The surface this binder covers is a patchwork of loops, edged by short stretches of helix and strand, where aromatic rings lie among acidic and basic side chains. It belongs to a bacterial SET domain-containing protein-lysine N-methyltransferase, and the binder is a nanobody. All the structures and shifts in binding described here come from computation, with nothing measured at the bench.

Target sequence: MKSILSDKTEIRRSETEGVGTFAREDIKKGEMIYIRSGTLMTKKEAFYYKTADGYWPITDDYVLAATNEDEFKLQKVYVNHSCDANCGIRGEITLVAMRDIKKGEEITQDYGLLDNEEYSFKCNCGSKNCRGIVTGFDWKIEELQKKYYDYFASYLKEKITK

Starting nanobody: QVKLEESGGGLVQAGGSLRLSCAASEREVEDKSMAWFRQAPGAEREFVAVILWRSGKAYYADSVKGRFTISRDNAKVTVYLQMNNLKREDTAVYFCAVAKNDYFLEGEEDVAYWGQGTQVTVSS

A model of the two together, with the target as the first chain:
């Protein structure tokens, strides 16, 4: 099953920055950007199928992922991380605009709204408030909780409000 | 044909640091995960670290967590391994690897291209 991407967006390939998703027209706050597809499985199963780079967390233990390369190609999305993202999570599988997004702007997400797992990377997003190092536990950062408020994935919102 | 050129290996005292680099000859691998493996004398080659190209997420073998950091340079098709607080057991030939697909790279069966290896020797 293919992930659903808003027709107000377009994928661009860049010589210097790889692949990203951009607004091809103005997008209003609250509009759907994409709906993630996939097969529900454990994180362990996703690693077994070798599709961990493309999975979408649902809970601590369960993800939407692919069981083969053809499924992986249908599910994968090209939305880059930013430490100052313009899109957030609604429910479990929907990315929405957190503010008005102008034509030509890059669509971005913050992995801290979605992930709860052990990883890290050096971030080069270029935002003024870039965290420098992004981890799979960034949802725990109180400043991000205040910044993004209601736009965390549902399973993370439960952890934050407890 | 893609070639991987490792550099930065050498002799270092225990507790010291080294930074390994791996440059790919072709940009056709710019959308693939890259990893470091290592092989100590008399041992099988083992996974060290991987960086997923699309997500940028990095994962590490338990033996190197907190000491090693994998990173990449988006302007170059280059991956780095910063190795801190080196121990004798880190002595090995370190190999750069590129995945066959966009998949997570943890085993040798998933490697499309290997580097020649660079020796890291940690003395006491």

Residues are numbered straight along each chain, without an antibody numbering scheme. Each step mutates the parent, meaning the best design so far. The first parent is the starting nanobody, which has no reliably modelled position on the target.

The opening step puts threonine in place of Ala58 in the nanobody's CDR2, and predicted affinity decreases. Neither version settles convincingly on the target, so no contact can explain the difference. Alanine stays.

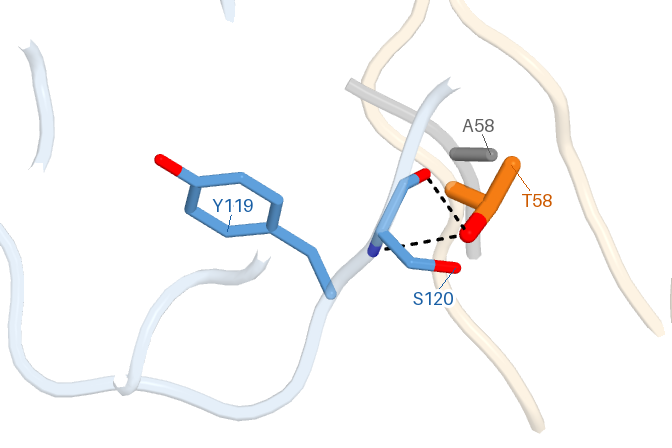
Threonine in place of Ala58 near the target's Tyr119 and Ser120, with the old side chain gray, the new one orange and target residues blue. In every panel, a dashed line is a polar contact in that particular model; only those that persist from model to model count as bonds in the text.

Three CDR3 mutations come next: tryptophan in place of Asp102, arginine in place of Tyr103 and asparagine in place of Asp110. Predicted affinity rises sharply, and a defined pose emerges. Trp102 lies against the target's Tyr49, Thr51, Ala66, Asn68, Glu69 and Phe72, while Arg103 only grazes the target's Tyr48 and Lys50, and Asn110 makes no lasting contact. A broad indole ring can cover far more of this partly aromatic patch than a small, charged aspartate, making it the likeliest contributor, though the three mutations are not tested separately. All are carried into the new parent.

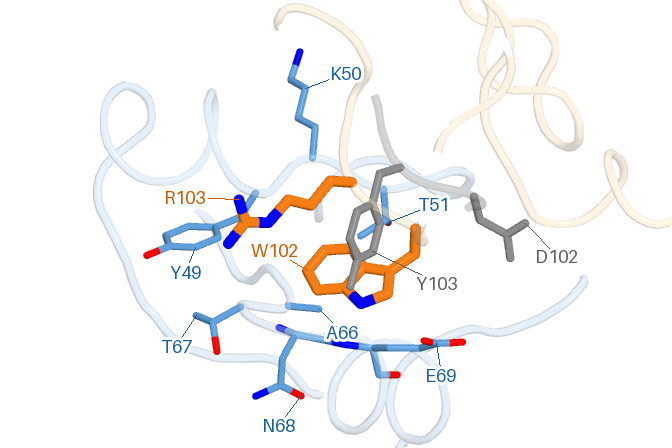
Tryptophan in place of Asp102 and arginine in place of Tyr103, beside the target's Tyr49, Lys50, Thr51, Asn68 and Glu69.

On this parent, threonine in place of Ala58 makes predicted binding much weaker. The alanine forms a backbone-to-backbone hydrogen bond with the target's Ser120, which threonine keeps and supplements with another. Elsewhere, however, the nanobody's Arg27 loses all its contacts with the target's Glu15. The branched side chain may nudge the whole binder out of position, and the mutation is dropped.

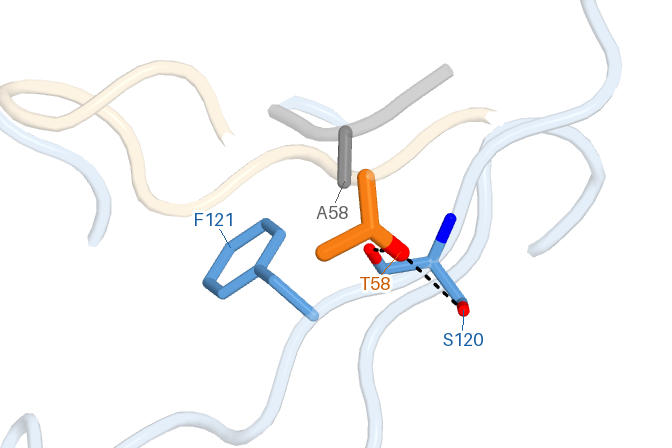
Threonine in place of Ala58, with the target's Ser120 and Phe121.

With aspartate in place of Asn101 in CDR3, predicted affinity is essentially unchanged. Neither side chain holds a steady contact with the target. The salt bridge from the nanobody's Arg27 to the target's Glu15 disappears, suggesting that this bridge alone counts for little. The parent stands.

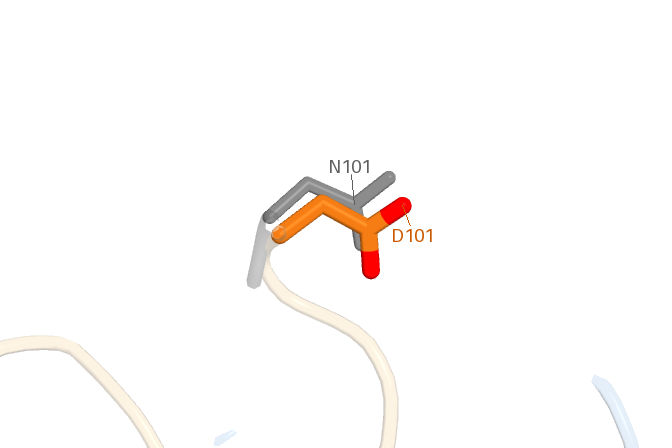
Aspartate in place of Asn101, with no target residue near enough to draw.

Leucine in place of Lys32 in CDR1, phenylalanine in place of Ser55 in CDR2 and lysine in place of Trp102 in CDR3 are together computed to be highly unfavorable. In the parent, Lys32 just brushes the target's Ala52, Ser55 rests on its Tyr111, and Trp102 covers the broad patch. The variant has no dependable pose. Trading the indole for a slim, charged chain is a plausible cause, but the other mutations may share the blame.

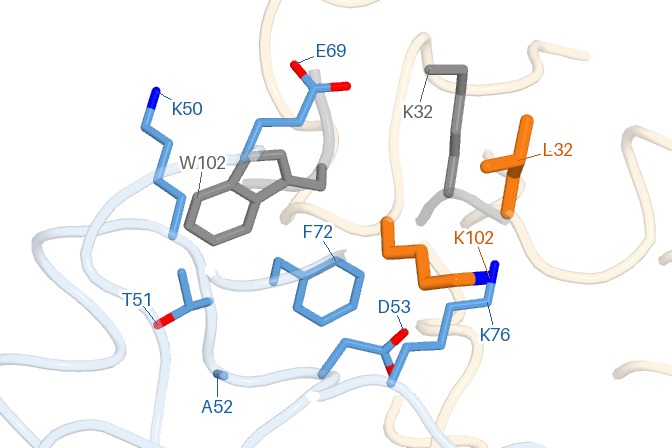
Lysine in place of Trp102 and leucine in place of Lys32, near the target's Thr51, Ala52, Glu69 and Phe72.

Predicted affinity falls with proline in place of Leu52 in CDR2. Leucine touches the target's Thr51 and Ala52, whereas proline reaches only Ala52. The nanobody's Ser55 and Lys57 also slip off the target's Tyr111 and Phe121, respectively, and its Arg27 salt bridge goes. Proline restricts the backbone and may reshape the loop, so leucine remains.

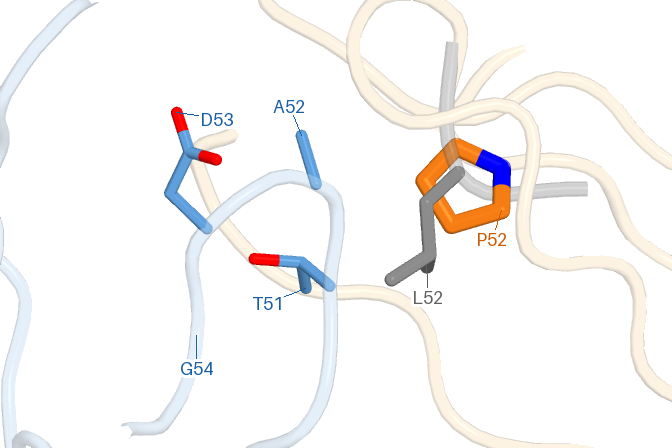
Proline in place of Leu52, beside the target's Thr51, Ala52 and Asp53.

Another step combines aspartate in place of Lys57 in CDR2 with tyrosine in place of Trp102 and tryptophan in place of Phe104 in CDR3. Predicted binding is far weaker, with no trustworthy pose. The parent's Lys57 lays its chain along the target's Tyr111, Tyr119 and Phe121 and pairs its charge with Asp115. Aspartate is too short for the first job and has the opposite charge for the second. The ring swaps could also matter, disturbing the Trp102 patch and the contact between Phe104 and the target's Lys50.

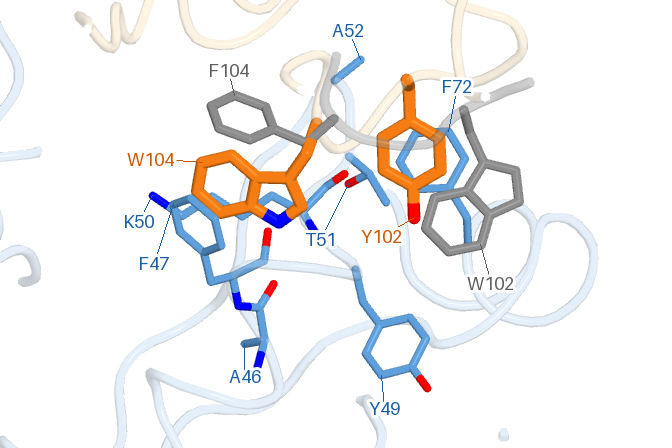
Tyrosine in place of Trp102 and tryptophan in place of Phe104, laid onto the parent's pose near the target's Phe47, Tyr49, Lys50 and Phe72.

With leucine in place of Asp31 in CDR1, plus lysine in place of Leu52 and leucine in place of Tyr59 in CDR2, predicted affinity decreases steeply. The nanobody can no longer be placed with confidence. Asp31 had formed a salt bridge with the target's Lys76, and Leu52 a small nonpolar contact. Tyr59 had leaned on the target's Lys50, Glu117 and Tyr119, hydrogen bonding to the first two. Leucine side chains can supply neither polar interaction, though the individual costs are unknown.

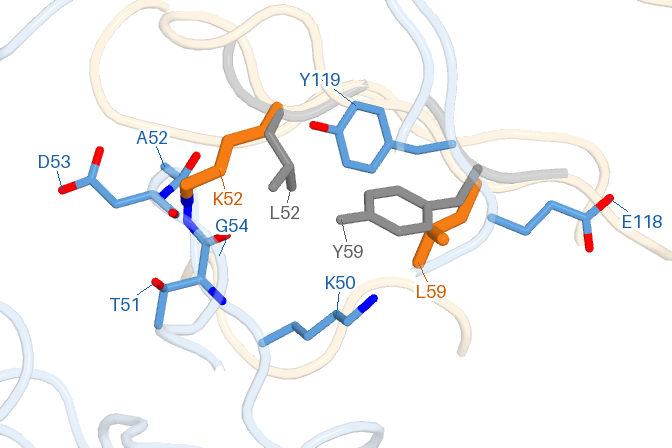
Lysine in place of Leu52 and leucine in place of Tyr59, laid onto the parent's pose near the target's Lys50, Ala52 and Tyr119.

Isoleucine in place of Asp31, on its own, is computed to be unfavorable. The salt bridge to the target's Lys76 vanishes, and isoleucine finds no steady partner. The nanobody's Lys32 now sits near that same lysine, positive against positive, and its Arg27 lets go of the target's Glu15. A new contact between its Phe104 and the target's Phe47 apparently cannot compensate, so aspartate stays.

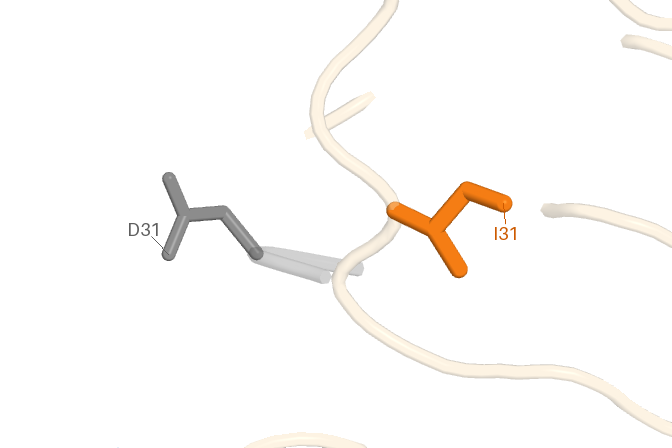
Isoleucine in place of Asp31, with the parent laid onto the new pose and no target residue near enough to draw.

Serine in place of Asp31, asparagine in place of Lys57 and proline in place of Phe104, one mutation per CDR, bring a large fall in predicted affinity. No credible pose remains. The set removes the charges that paired with the target's Lys76 and Asp115, along with the ring that rested on its Lys50, and any of these losses could contribute.

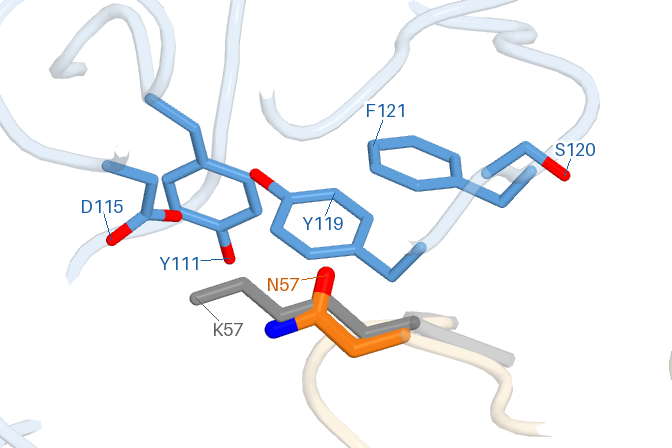
Asparagine in place of Lys57, laid onto the parent's pose among the target's Tyr111, Asp115, Tyr119 and Phe121.

When CDR2 receives asparagine in place of Arg54, predicted affinity increases. Arginine had touched the target's Val19 and Tyr78 and formed a salt bridge with its Asp53, while asparagine simply hydrogen bonds to Asp53. The nanobody's Asp31 now nestles against the target's Tyr78 and hydrogen bonds to it, despite coming close to the like-charged Asp53. The smaller side chain may make room for this arrangement. Although the Arg27 salt bridge is lost, this design becomes the parent.

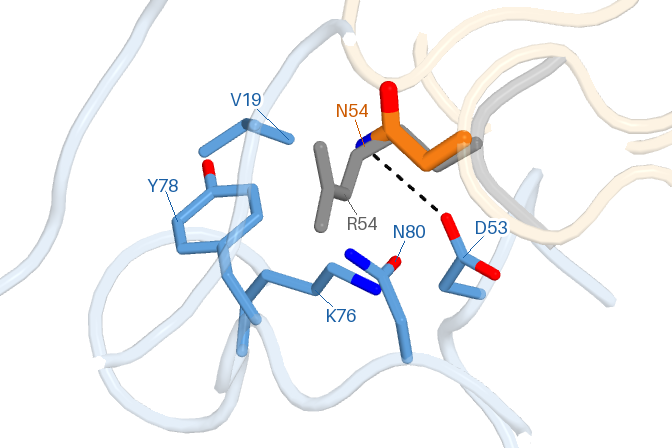
Asparagine in place of Arg54, near the target's Val19, Asp53 and Tyr78.

The next step has lysine in place of Arg27 in CDR1, with arginine in place of Trp102 and serine in place of Arg103 in CDR3. Predicted binding weakens greatly, and the pose shifts. Lys27 fails to hold the target's Glu15. Arg102 gains a salt bridge to the target's Glu69 and still touches Phe72, but gives up the rest of tryptophan's contacts, including a backbone hydrogen bond with Ala52. Ser103 engages the target's Lys50 and Thr51 instead of Tyr48, and the nanobody's Glu30 loses its salt bridge to the target's Arg13. The new polar contacts seem a poor exchange for broad packing.

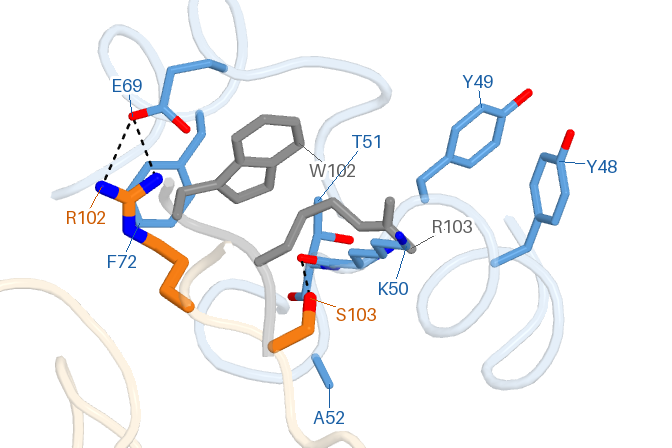
Arginine in place of Trp102 and serine in place of Arg103, with the target's Tyr48, Lys50, Thr51, Glu69 and Phe72.

Valine in place of Ser33 in CDR1, tryptophan in place of Leu52 and tyrosine in place of Trp102 make a strongly unfavorable trio in the computation. Valine loses serine's faint touch on the target's Ala52, and Trp52 meets the target's Asp53 instead of Ala52. Tyr102 keeps the target's Thr51, Asn68 and Glu69 but misses Thr67, Phe72 and the backbone bond to Ala52, hinting that a single ring is too small. The nanobody's Tyr59 and Lys65 also lose packing against the target's Glu117 and Glu118.

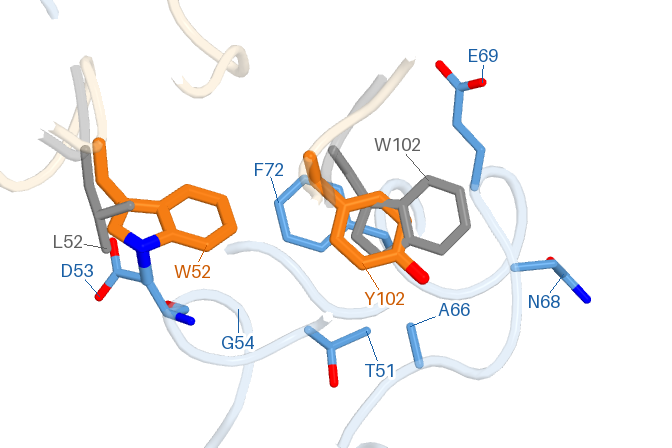
Tyrosine in place of Trp102 and tryptophan in place of Leu52, near the target's Thr51, Asp53, Asn68 and Glu69.

Within CDR2, phenylalanine in place of Leu52, lysine in place of Asn54 and aspartate in place of Tyr59 send predicted affinity far down. With no reliable pose, explanations are tentative. The first two add bulk where the parent meets the target's Ala52 and Asp53, and the third puts a negative charge where tyrosine had bonded to the target's acidic Glu117.

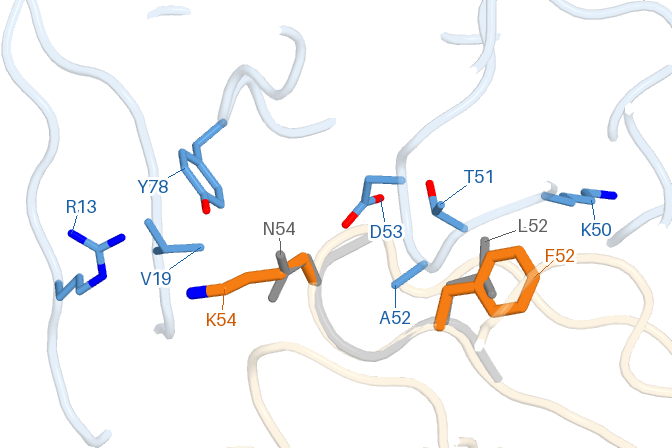
Lysine in place of Asn54 and phenylalanine in place of Leu52, laid onto the parent's pose near the target's Ala52, Asp53 and Tyr78.

With leucine in place of Glu30 in CDR1, and tyrosine in place of Asn54 and glutamine in place of Tyr59 in CDR2, predicted binding is much weaker. Tyr54 gains extensive packing and hydrogen bonds around the target's Val19, Tyr78, Val79 and Asn80. But Leu30 abandons the salt bridge to the target's Arg13, and Gln59 only skims its Glu118 and Tyr119. The nanobody's Asp31 also loses its hydrogen bond to the target's Tyr78. One well-connected residue does not appear to offset losses spread across the interface.

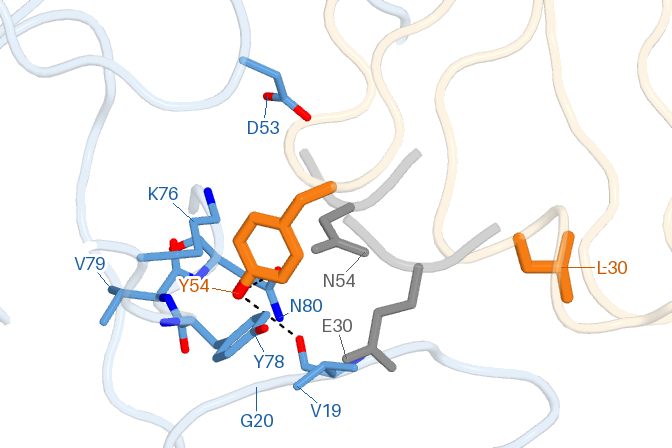
Tyrosine in place of Asn54 and leucine in place of Glu30, with the target's Val19, Asp53, Tyr78, Val79 and Asn80.

The best design overall therefore carries Asn54, Trp102, Arg103 and Asn110. Its predicted binding is far stronger than that of the starting nanobody, though its modelled interface earns only moderate confidence.

Final nanobody: QVKLEESGGGLVQAGGSLRLSCAASEREVEDKSMAWFRQAPGAEREFVAVILWNSGKAYYADSVKGRFTISRDNAKVTVYLQMNNLKREDTAVYFCAVAKNWRFLEGEENVAYWGQGTQVTVSS

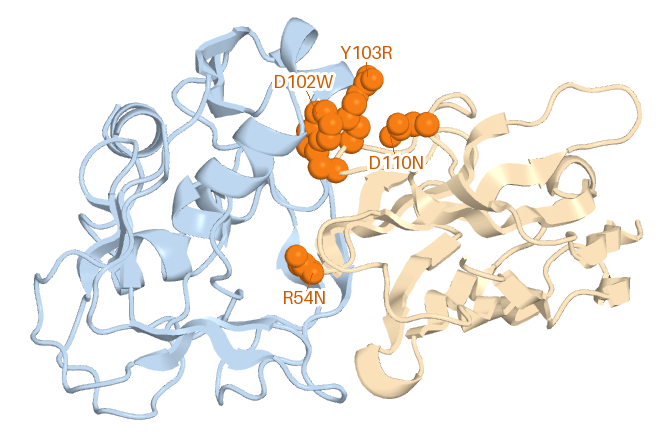
The whole final complex, with the target pale blue, the nanobody pale orange and side chains that differ from the start as orange spheres.

For this target, the predictions favor a large aromatic at binder position 102, with tryptophan spanning the target's Thr51, Thr67 to Glu69 and Phe72. They favor a long, positive side chain at 57 for the target's Asp115 and nearby rings, and a hydrogen-bonding aromatic at 59 for its Glu117 and Tyr119. Binder residues Glu30 and Phe104 add contacts with the target's Arg13 and Lys50. These preferences rest on combined mutations, so they are less certain.

Single mutations give clearer guidance: the predictions prefer aspartate to isoleucine at binder position 31, leucine to proline at 52, compact asparagine to arginine at 54, and alanine to threonine at 58, where the backbone pairs with the target's Ser120. They argue against making CDR1's acidic residues greasy, stiffening CDR2 with proline, or gaining a local bond at the expense of contacts across the other loops.